# Redesigning a minibinder for Antitoxin PezA

Target, Antitoxin PezA: MDMDIGSRIKKLRKELDLTQTEFAARIGSVQNTVTGYESGRRNPSAPVLSLICREFNVNEEWLREGTGEMFKAAPSSVLDALAEEYGLSNAAYVMVEKFVNLKPEAQETIFNYVREVAAAFQSGDISPTAPAAPDVDLENLTIDQKVELYRQELEREEEAAEKSEVS

Starting binder: MSEELRLMLEFLAALALLLFRLAKSKGDEERMNLARSIMRKAMAFFSYFRERFGEDEEDEELLEMIERARREMEEDQ

Predicted starting complex, target first:
């Protein structure tokens, strides 16, 4: 049988190893209110559900509807899970971990640099000494169109490399 | 294929999958699509190297990982 919101709140609290009093304190409430939520005598309002999700890093769809995972994925926990599921090599794990631990603005800088380099290849400027092109109208392309352009660039690089090796 | 090339492809695929799972948890459709495009590039690159260097057991394992990850990312459309 699908659990109701109160049962999910209780499951969350137990998973966190908190008493009702401790849980209540974390959300600015009192034990009686939490007891009411867990028993189904009280229906938590939308603001209360949002507060619980923020305070404990909980997925709102899980709390409201019981779908998905209880906790929002932390980058390190998501990496650990996929590393185990897919059998990542330690070297690949470390490479991904280093990227994930960059500050968001550093991650964006790296993505923007890659976009600028891709734009330079699209213009047919493949000189090793050519400066990186400024960010151009690649932002108007769909992601699928960008992937196809990158595939075509790789095929051109392969053809150029083969001609260079033969010549 | 060389160990270095396999590692780079493994990294690219793992990064794409990680970005996809994080974007999915936040409902960020734009970043989900970016992750899918990265995975398609990884598959294209793998196909290129497989054709050039042939396949061995480690290349087969990498292909299985990449295809499994791609299917996970495509099933959420």
């Amino acid at each position: 049988m699908d659990m109701d919101i109160g049962s999910r709140i209780k499951k969350l609290r137990k998973e966190l190893d908190l008493t009702q009093t401790e849980f209540a304190a974390r959300i600015g409430s009192v034990q009686n209110t939490v007891t009411g939520y867990e028993s189904g005598r009280r229906n938590p309002s939308a603001p209360v559900l949002s507060l619980i999700c923020r305070e404990f890093n909980v997925n709102e769809e899980w709390l409201r509807e019981g779908t998905g995972e209880m906790f929002k994925a932390a980058p390190s926990s998501v990496l650990d899970a996929l590393a185990e599921e897919y059998g990542l090599s330690n070297a690949a794990y470390v490479m991904v971990e280093k990227f994930v631990n960059l500050k968001p603005e550093a991650q964006e800088t790296i993505f923007n640099y890659v976009r600028e380099v891709a734009a330079a290849f699209q213009s047919g400027d493949i000189s090793p000494t050519a400066p990186a092109a400024p960010d151009v109208d690649l932002e108007n392309l769909t992601i699928d169109q960008k992937v196809e352009l990158y595939r075509q660039e790789l095929e051109r690089e392969e053809e150029a490399a083969e001609k260079s090796e033969v010549s | 294929m060389s160990e270095e090339l396999r590692l780079m492809l493994e990294f690219l695929a793992a990064l794409a999958l990680l970005l996809f799972r994080l974007a999915k948890s936040k409902g960020d459709e734009e970043r989900m699509n970016l992750a899918r495009s990265i995975m398609r590039k990884a598959m294209a690159f793998f196909s290129y190297f497989r054709e050039r260097f042939g396949e061995d057991e480690e290349d087969e394992e990498l292909l299985e990982m990449i295809e499994r990850a791609r299917r996970e990312m495509e099933e959420d459309q």

However plausible they seem, the structures and binding effects described here are computed, not measured.

## Round 1: Leu17 to Lys, Glu30 to Thr, Arg68 to Leu

Binder Leu17 rests against target Leu82 and Tyr86, and binder Glu30 has no lasting partner. Binder Arg68 touches target Tyr86 and hydrogen-bonds to the Glu85 backbone. What happens when all three change?

Result: Predicted binding weakens, and the binder cannot be reliably placed. Putting a charge against a greasy patch may contribute.

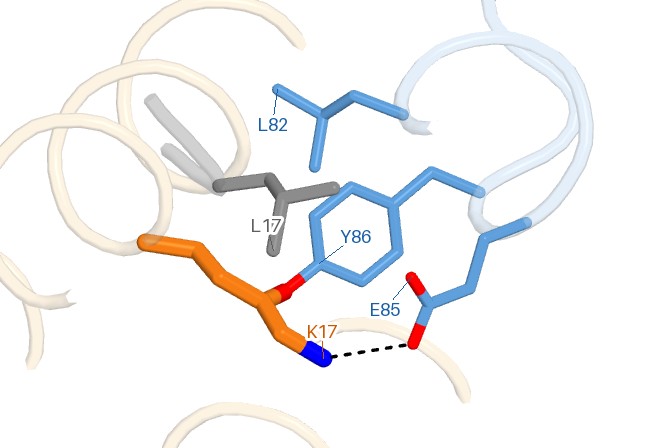
Leu17 to Lys, with the old side chain gray, the new one orange, and target Leu82, Glu85 and Tyr86 blue. Each close-up shows one of several predicted models, with close polar atoms joined by dashes; the text counts only contacts that most of the models share.

## Round 2: Glu10 to Gly, Arg21 to Tyr, Arg68 to Lys

In the starting binder, Glu10 hydrogen-bonds to target Ser89 beside Leu88 and Ala92. Binder Arg21 touches target Val78 and forms a salt bridge with Glu85. How do glycine and tyrosine fare here, with lysine at 68 facing target Glu85 and Tyr86?

Result: The variant is predicted to bind more weakly, so the starting design stays. Its placement is uncertain, but glycine cannot make side-chain hydrogen bonds, nor tyrosine a salt bridge.

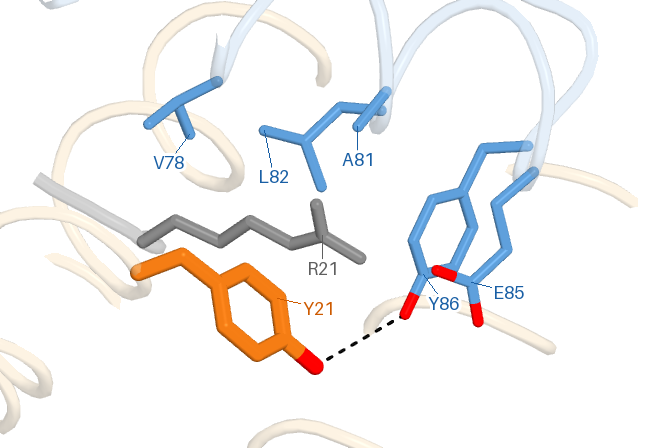
Arg21 to Tyr, with target Val78, Ala81, Leu82, Glu85 and Tyr86.

## Round 3: Leu17 to Phe

Binder Leu17 lies on the first helix, against target Leu82 and Tyr86. What does an aromatic ring do there?

Result: Modelled binding is weaker, with no dependable arrangement of the complex. The ring may be too bulky, and leucine stays.

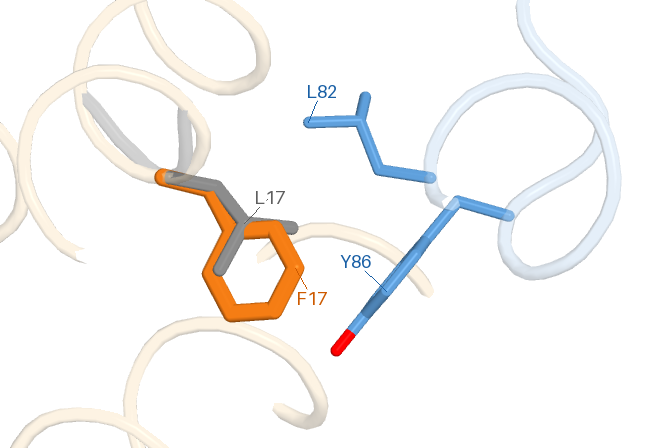
Leu17 to Phe, laid onto the earlier pose, with target Leu82 and Tyr86.

## Round 4: Lys41 to Asp

Lys41, on the binder's second helix, leans on target Tyr150. What follows from shortening it and reversing its charge?

Result: This variant is predicted to bind more tightly and becomes the working design. The binder shifts, and its Asp41 meets target Ala118. Binder Phe11, Leu12 and Leu15 gain target Phe99, Val114 and Phe111, respectively, so the benefit may come from better seating of the first helix.

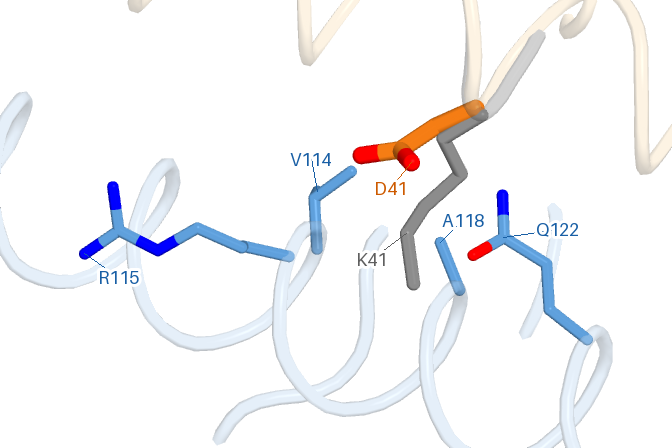
Lys41 to Asp, the old binder laid onto the new pose, with target Val114, Arg115, Ala118 and Gln122.

## Round 5: Glu4 to Pro, Met8 to Ser, Leu22 to Ala, Asp41 to Asn

On the binder, Glu4 has no regular partner, Met8 grazes target Met95, and Asp41 meets target Ala118. Binder Leu22 covers target Ala73, Pro75 and Val78. What comes of replacing all four?

Result: Computed binding weakens, and the set is dropped. Binder Asn41 still meets target Ala118, but positions 4, 8 and 22 hold no lasting contact. The binder shifts, parting its Leu12 from target Val114 and its Arg21 from target Val78. Lost leucine packing at 22 is one plausible cause.

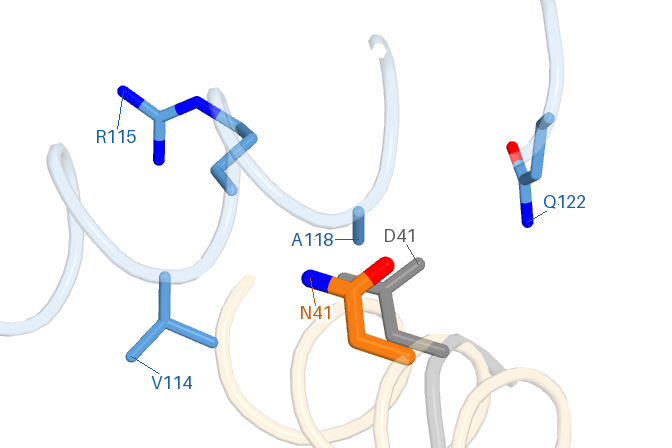
Asp41 to Asn, with target Val114, Arg115, Ala118 and Gln122.

## Round 6: Ser25 to Gly, Leu34 to Arg, Ser37 to Gln

Binder Ser25 brushes target Ala73, binder Leu34 skims target Phe111 and Arg115, and binder Ser37 has no settled contact. What does changing these loosely engaged positions do?

Result: Tighter binding is predicted, and all three replacements are carried forward. Binder Arg34 forms a salt bridge with target Glu108 and lies against Phe111, a site that seems suited to arginine's charged tip and long stem. Elsewhere on the binder, Gly25 makes no steady contact, Gln37 grazes target Arg115, and Phe49 gains target Phe121.

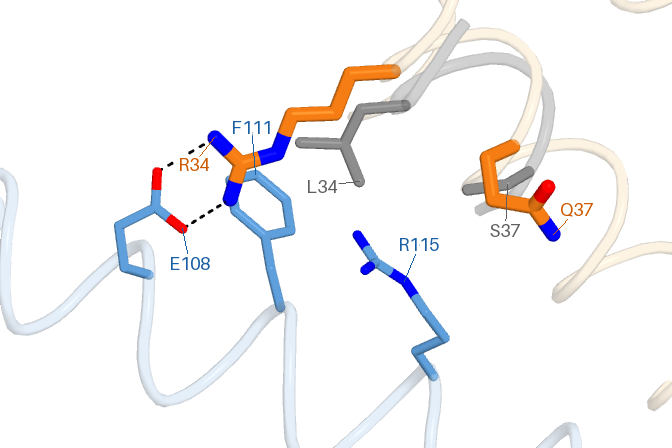
Leu34 to Arg and Ser37 to Gln, with target Glu108, Phe111 and Arg115.

## Round 7: Phe45 to Tyr

Binder Phe45 nestles among target Val114, Val117, Ala118 and Phe121. What difference does one hydroxyl make?

Result: The variant is expected to bind more weakly and is set aside. Of those target partners, only Ala118 remains. In this setting, the ring may have to move to accommodate its polar group.

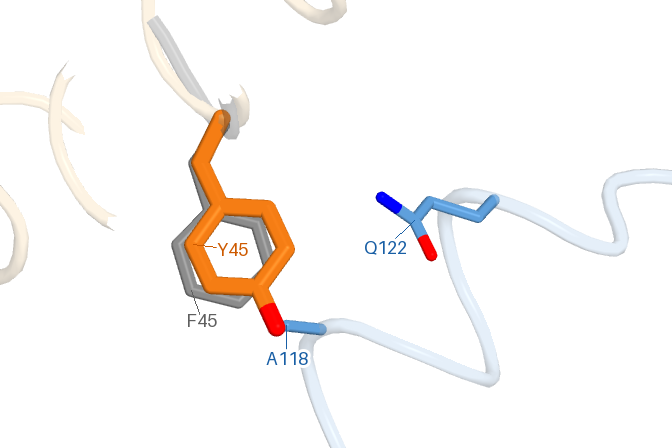
Phe45 to Tyr, the old binder laid onto the new pose, with target Ala118 and Gln122.

## Round 8: Arg21 to Met

Binder Arg21 touches target Val78 and pairs with Glu85. How does a long but uncharged side chain compare?

Result: The design is predicted to bind far more weakly, so arginine stays. Methionine touches target Val78 and Leu82 but forfeits the salt bridge, probably the main cost. Binder Glu10 also loses target Leu88. New links from binder Tyr48 to target Ile126, and a salt bridge from binder Arg68 to target Glu85, do not compensate.

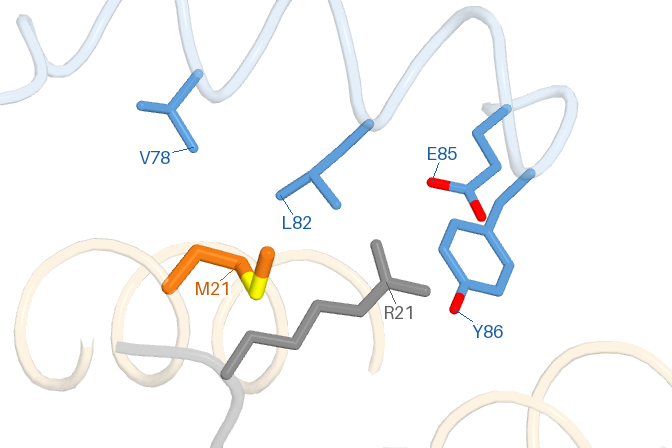
Arg21 to Met, with target Val78, Leu82, Glu85 and Tyr86.

## Round 9: Arg68 to His

From the binder's third helix, Arg68 reaches the target's Glu85 backbone and Tyr86. What happens with the shorter histidine?

Result: Predicted binding is weaker, and the replacement is dropped. Histidine touches and hydrogen-bonds to target Tyr86, but the binder shifts, and its Ala69 and Glu72 lose that tyrosine. The new bond apparently costs more than it brings.

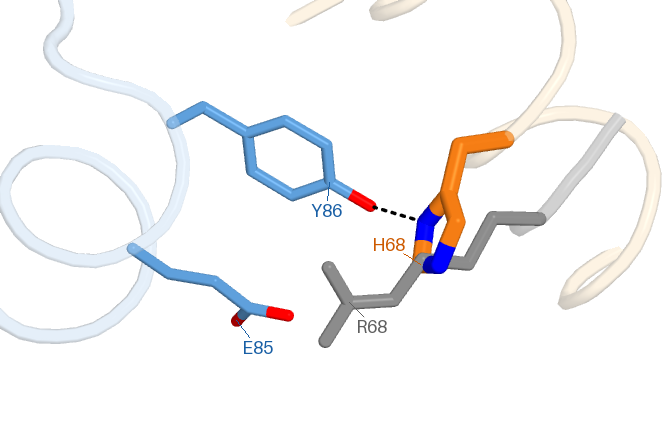
Arg68 to His, with target Glu85 and Tyr86.

## Round 10: Glu10 to Met, Leu19 to Phe, Gln37 to His

Binder Glu10 hydrogen-bonds to both backbone and side chain of target Ser89. Binder Leu19 meets target Phe111, and binder Gln37 grazes target Arg115. How does replacing this trio turn out?

Result: Far weaker binding is predicted, without a trustworthy pose, and nothing is kept. Methionine cannot reproduce glutamate's hydrogen bonds, though the other replacements may share the blame.

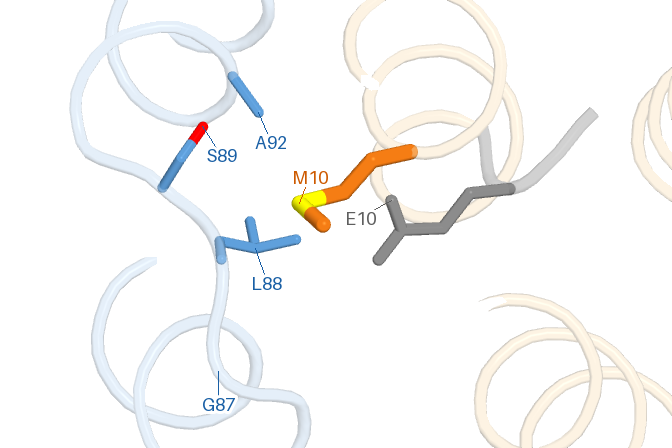
Glu10 to Met, with target Gly87, Leu88, Ser89 and Ala92.

## Round 11: Phe11 to Leu, Ile38 to Leu, Asp41 to Leu, Ala69 to Gly

Binder Phe11 spans target Met95, Val96 and Phe99. Binder Ile38, Asp41 and Ala69 touch target Phe111, Ala118 and Tyr86, respectively. What do three leucines and a glycine bring?

Result: The variant is computed to bind far more weakly and is discarded. No reliable placement emerges, so disturbed packing across the three helices is only a possible explanation.

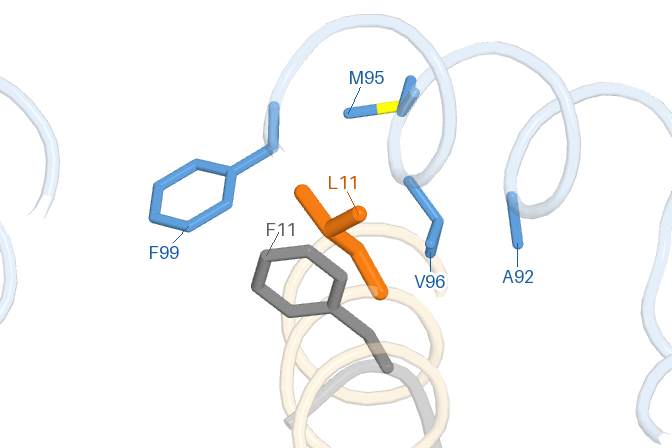
Phe11 to Leu, with target Ala92, Met95, Val96 and Phe99.

## Round 12: Ala14 to Val, Leu15 to Val, Asp41 to Glu, Tyr48 to Ile

Binder Ala14 touches target Leu88, while binder Leu15 meets target Val96, Phe99 and Phe111. Binder Asp41 sits against target Ala118, and binder Tyr48 against target Phe121 and Pro128. What does reshaping them do?

Result: Modelled binding weakens, leaving the working design unchanged. The valines keep their partners, with position 14 adding target Val96. Binder Glu41 pairs with target Arg115, and binder Ile48 moves to target Gln122. The shifted binder gains contacts through its Leu5 and Met8 but loses some through Glu10, Leu12 and Leu19, seemingly a poor trade.

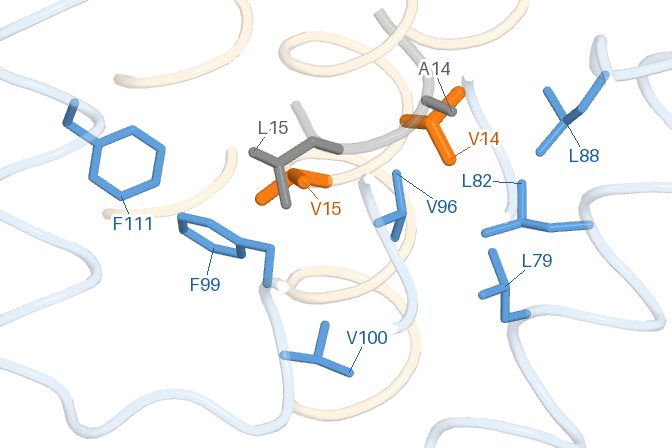
Leu15 to Val and Ala14 to Val, with target residues including Leu88, Val96, Phe99 and Phe111.

## Round 13: Leu5 to Gln

Binder Leu5 has no persistent contact with the target. What happens when it becomes polar?

Result: Binding is predicted to tighten, and Gln5 joins the working design. It has no steady partner either, so contacts do not explain the gain.

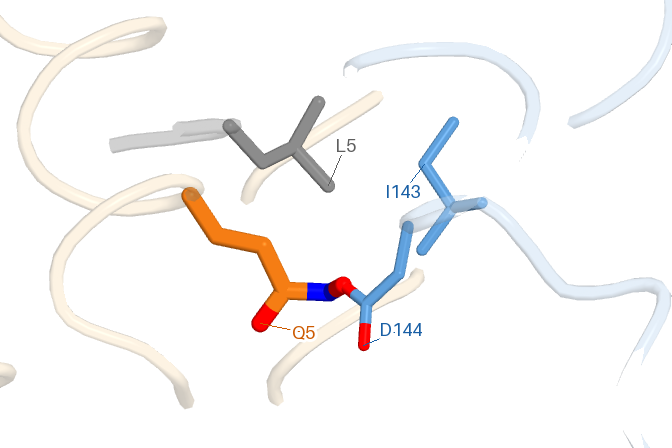
Leu5 to Gln, with target Ile143 and Asp144.

## Round 14: Arg34 to Leu

Binder Arg34 pairs with target Glu108 and lies along Phe111. What does restoring the original leucine do?

Result: The prediction is weaker binding, so arginine remains. Leucine only skims target Arg115. This lone reversal supports a contribution from binder Arg34 in round 6, likely through both charge and packing.

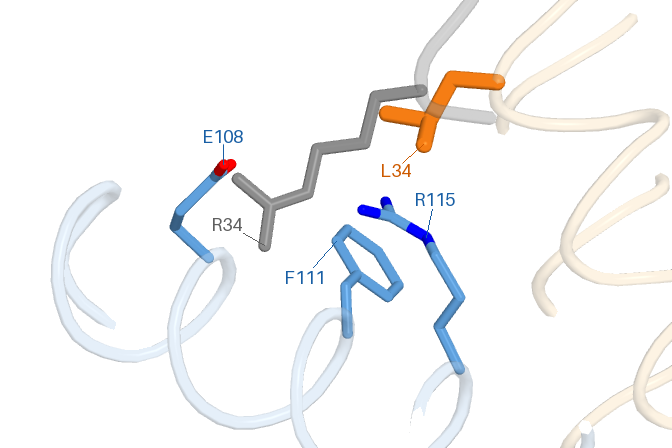
Arg34 to Leu, with target Glu108, Phe111 and Arg115.

## Round 15: Tyr48 to Leu

Binder Tyr48 now rests on target Phe121 and Ile126. How does a smaller hydrophobic residue fare?

Result: It is predicted to bind more weakly, and tyrosine stays. Leucine keeps target Phe121 but misses Ile126, suggesting that the ring's reach matters.

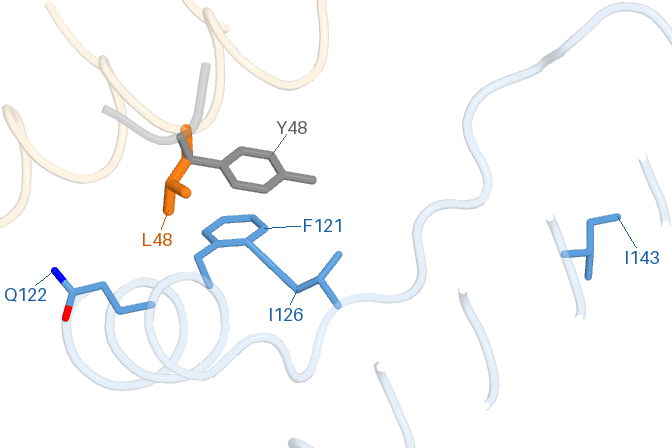
Tyr48 to Leu, with target Phe121, Gln122, Ile126 and Ile143.

## Round 16: Arg34 to Tyr, Gln37 to Ser, Arg52 to Asp, Arg68 to Leu

On the binder, Arg34 engages target Glu108 and Phe111, Gln37 lies against target Arg115, and Arg52 lacks a steady partner. Binder Arg68 holds target Glu85 and Tyr86. What follows when all four change?

Result: Computed binding is far weaker, and the set is rejected. Binder Tyr34 keeps target Phe111 without the salt bridge, and binder Ser37 hydrogen-bonds to target Arg115. Target Tyr86 loses binder Ala69 and hardly meets Leu68. Removing three arginines may also be unfavorable near an acidic target.

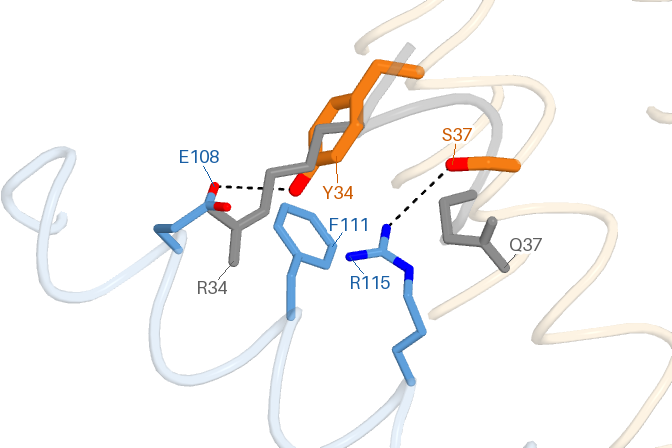
Arg34 to Tyr and Gln37 to Ser, with target Glu108, Phe111 and Arg115.

## Round 17: Leu19 to Ile, Ala44 to Thr, Phe45 to Tyr, Met73 to Ile

On the binder, Leu19 touches target Phe111, Ala44 touches target Gln122, and Met73 has no regular contact. Binder Phe45 sits among target Val114, Val117, Ala118 and Phe121. How does tyrosine at 45 behave alongside three other replacements?

Result: The combination is predicted to bind more tightly and becomes the working design. Binder Tyr45 keeps phenylalanine's partners and hydrogen-bonds to the backbone of target Val114. Binder Thr44 adds target Ala118, Ile19 retains target Phe111, and Ile73 stays unengaged. Target Leu82 passes from binder Leu17 to Arg21. Compared with round 7, the accompanying replacements may help tyrosine settle, though none can be credited alone.

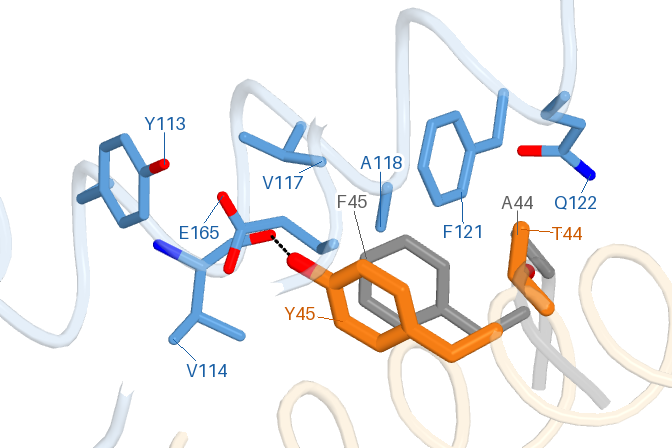
Phe45 to Tyr and Ala44 to Thr, with target residues including Val114, Val117, Ala118, Phe121 and Gln122.

## Round 18: Glu4 to Ala

Binder Glu4, early in the first helix, has no lasting target partner. What does trimming it do?

Result: Predicted binding is essentially unchanged, and glutamate is retained. Alanine is equally unengaged, which may explain the indifference, although binder Asp41 loses its packing against target Arg115.

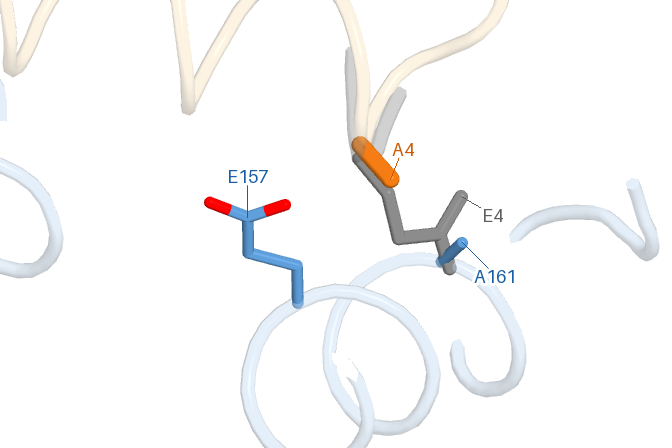
Glu4 to Ala, with target Glu157 and Ala161.

## The final design

The best design comes from round 17 and also carries the replacements of rounds 4, 6 and 13. It is predicted to bind far more tightly than the start, with a confidently modelled interface.

Final binder: MSEEQRLMLEFLAALALLIFRLAKGKGDEERMNRARQIMRDAMTYFSYFRERFGEDEEDEELLEMIERARREIEEDQ

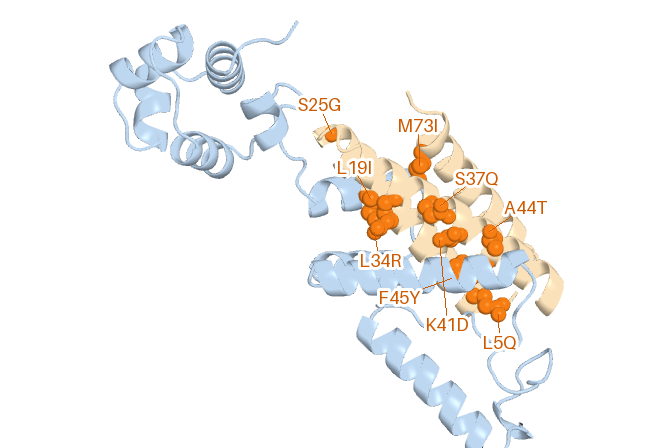
The final complex, with the target pale blue, the binder pale orange, and side chains that differ from the start as orange spheres.

## What PezA wants from a binder

The predictions favor a hydrophobic face on the binder's first helix, including Leu7, Phe11, Leu15, Leu18 and Leu22, laid across the target from Ala73 to Phe99. On the second helix, they favor aromatic rings at 45 and 48 around target Phe121. Tyrosine at 45 is favored only with its accompanying replacements.

Polar anchors complete the fit: binder Glu10 for target Ser89, binder Arg21 for target Glu85, and binder Arg34 for target Glu108. At binder position 41, aspartate is preferred to lysine and ends up paired with target Arg115. The binder's Met65, Arg68, Ala69 and Glu72 surround target Tyr86.

The predictions argue against replacing the binder's arginines at 21, 34 or 68, putting a bulky ring at 17, or shrinking the ring at 48.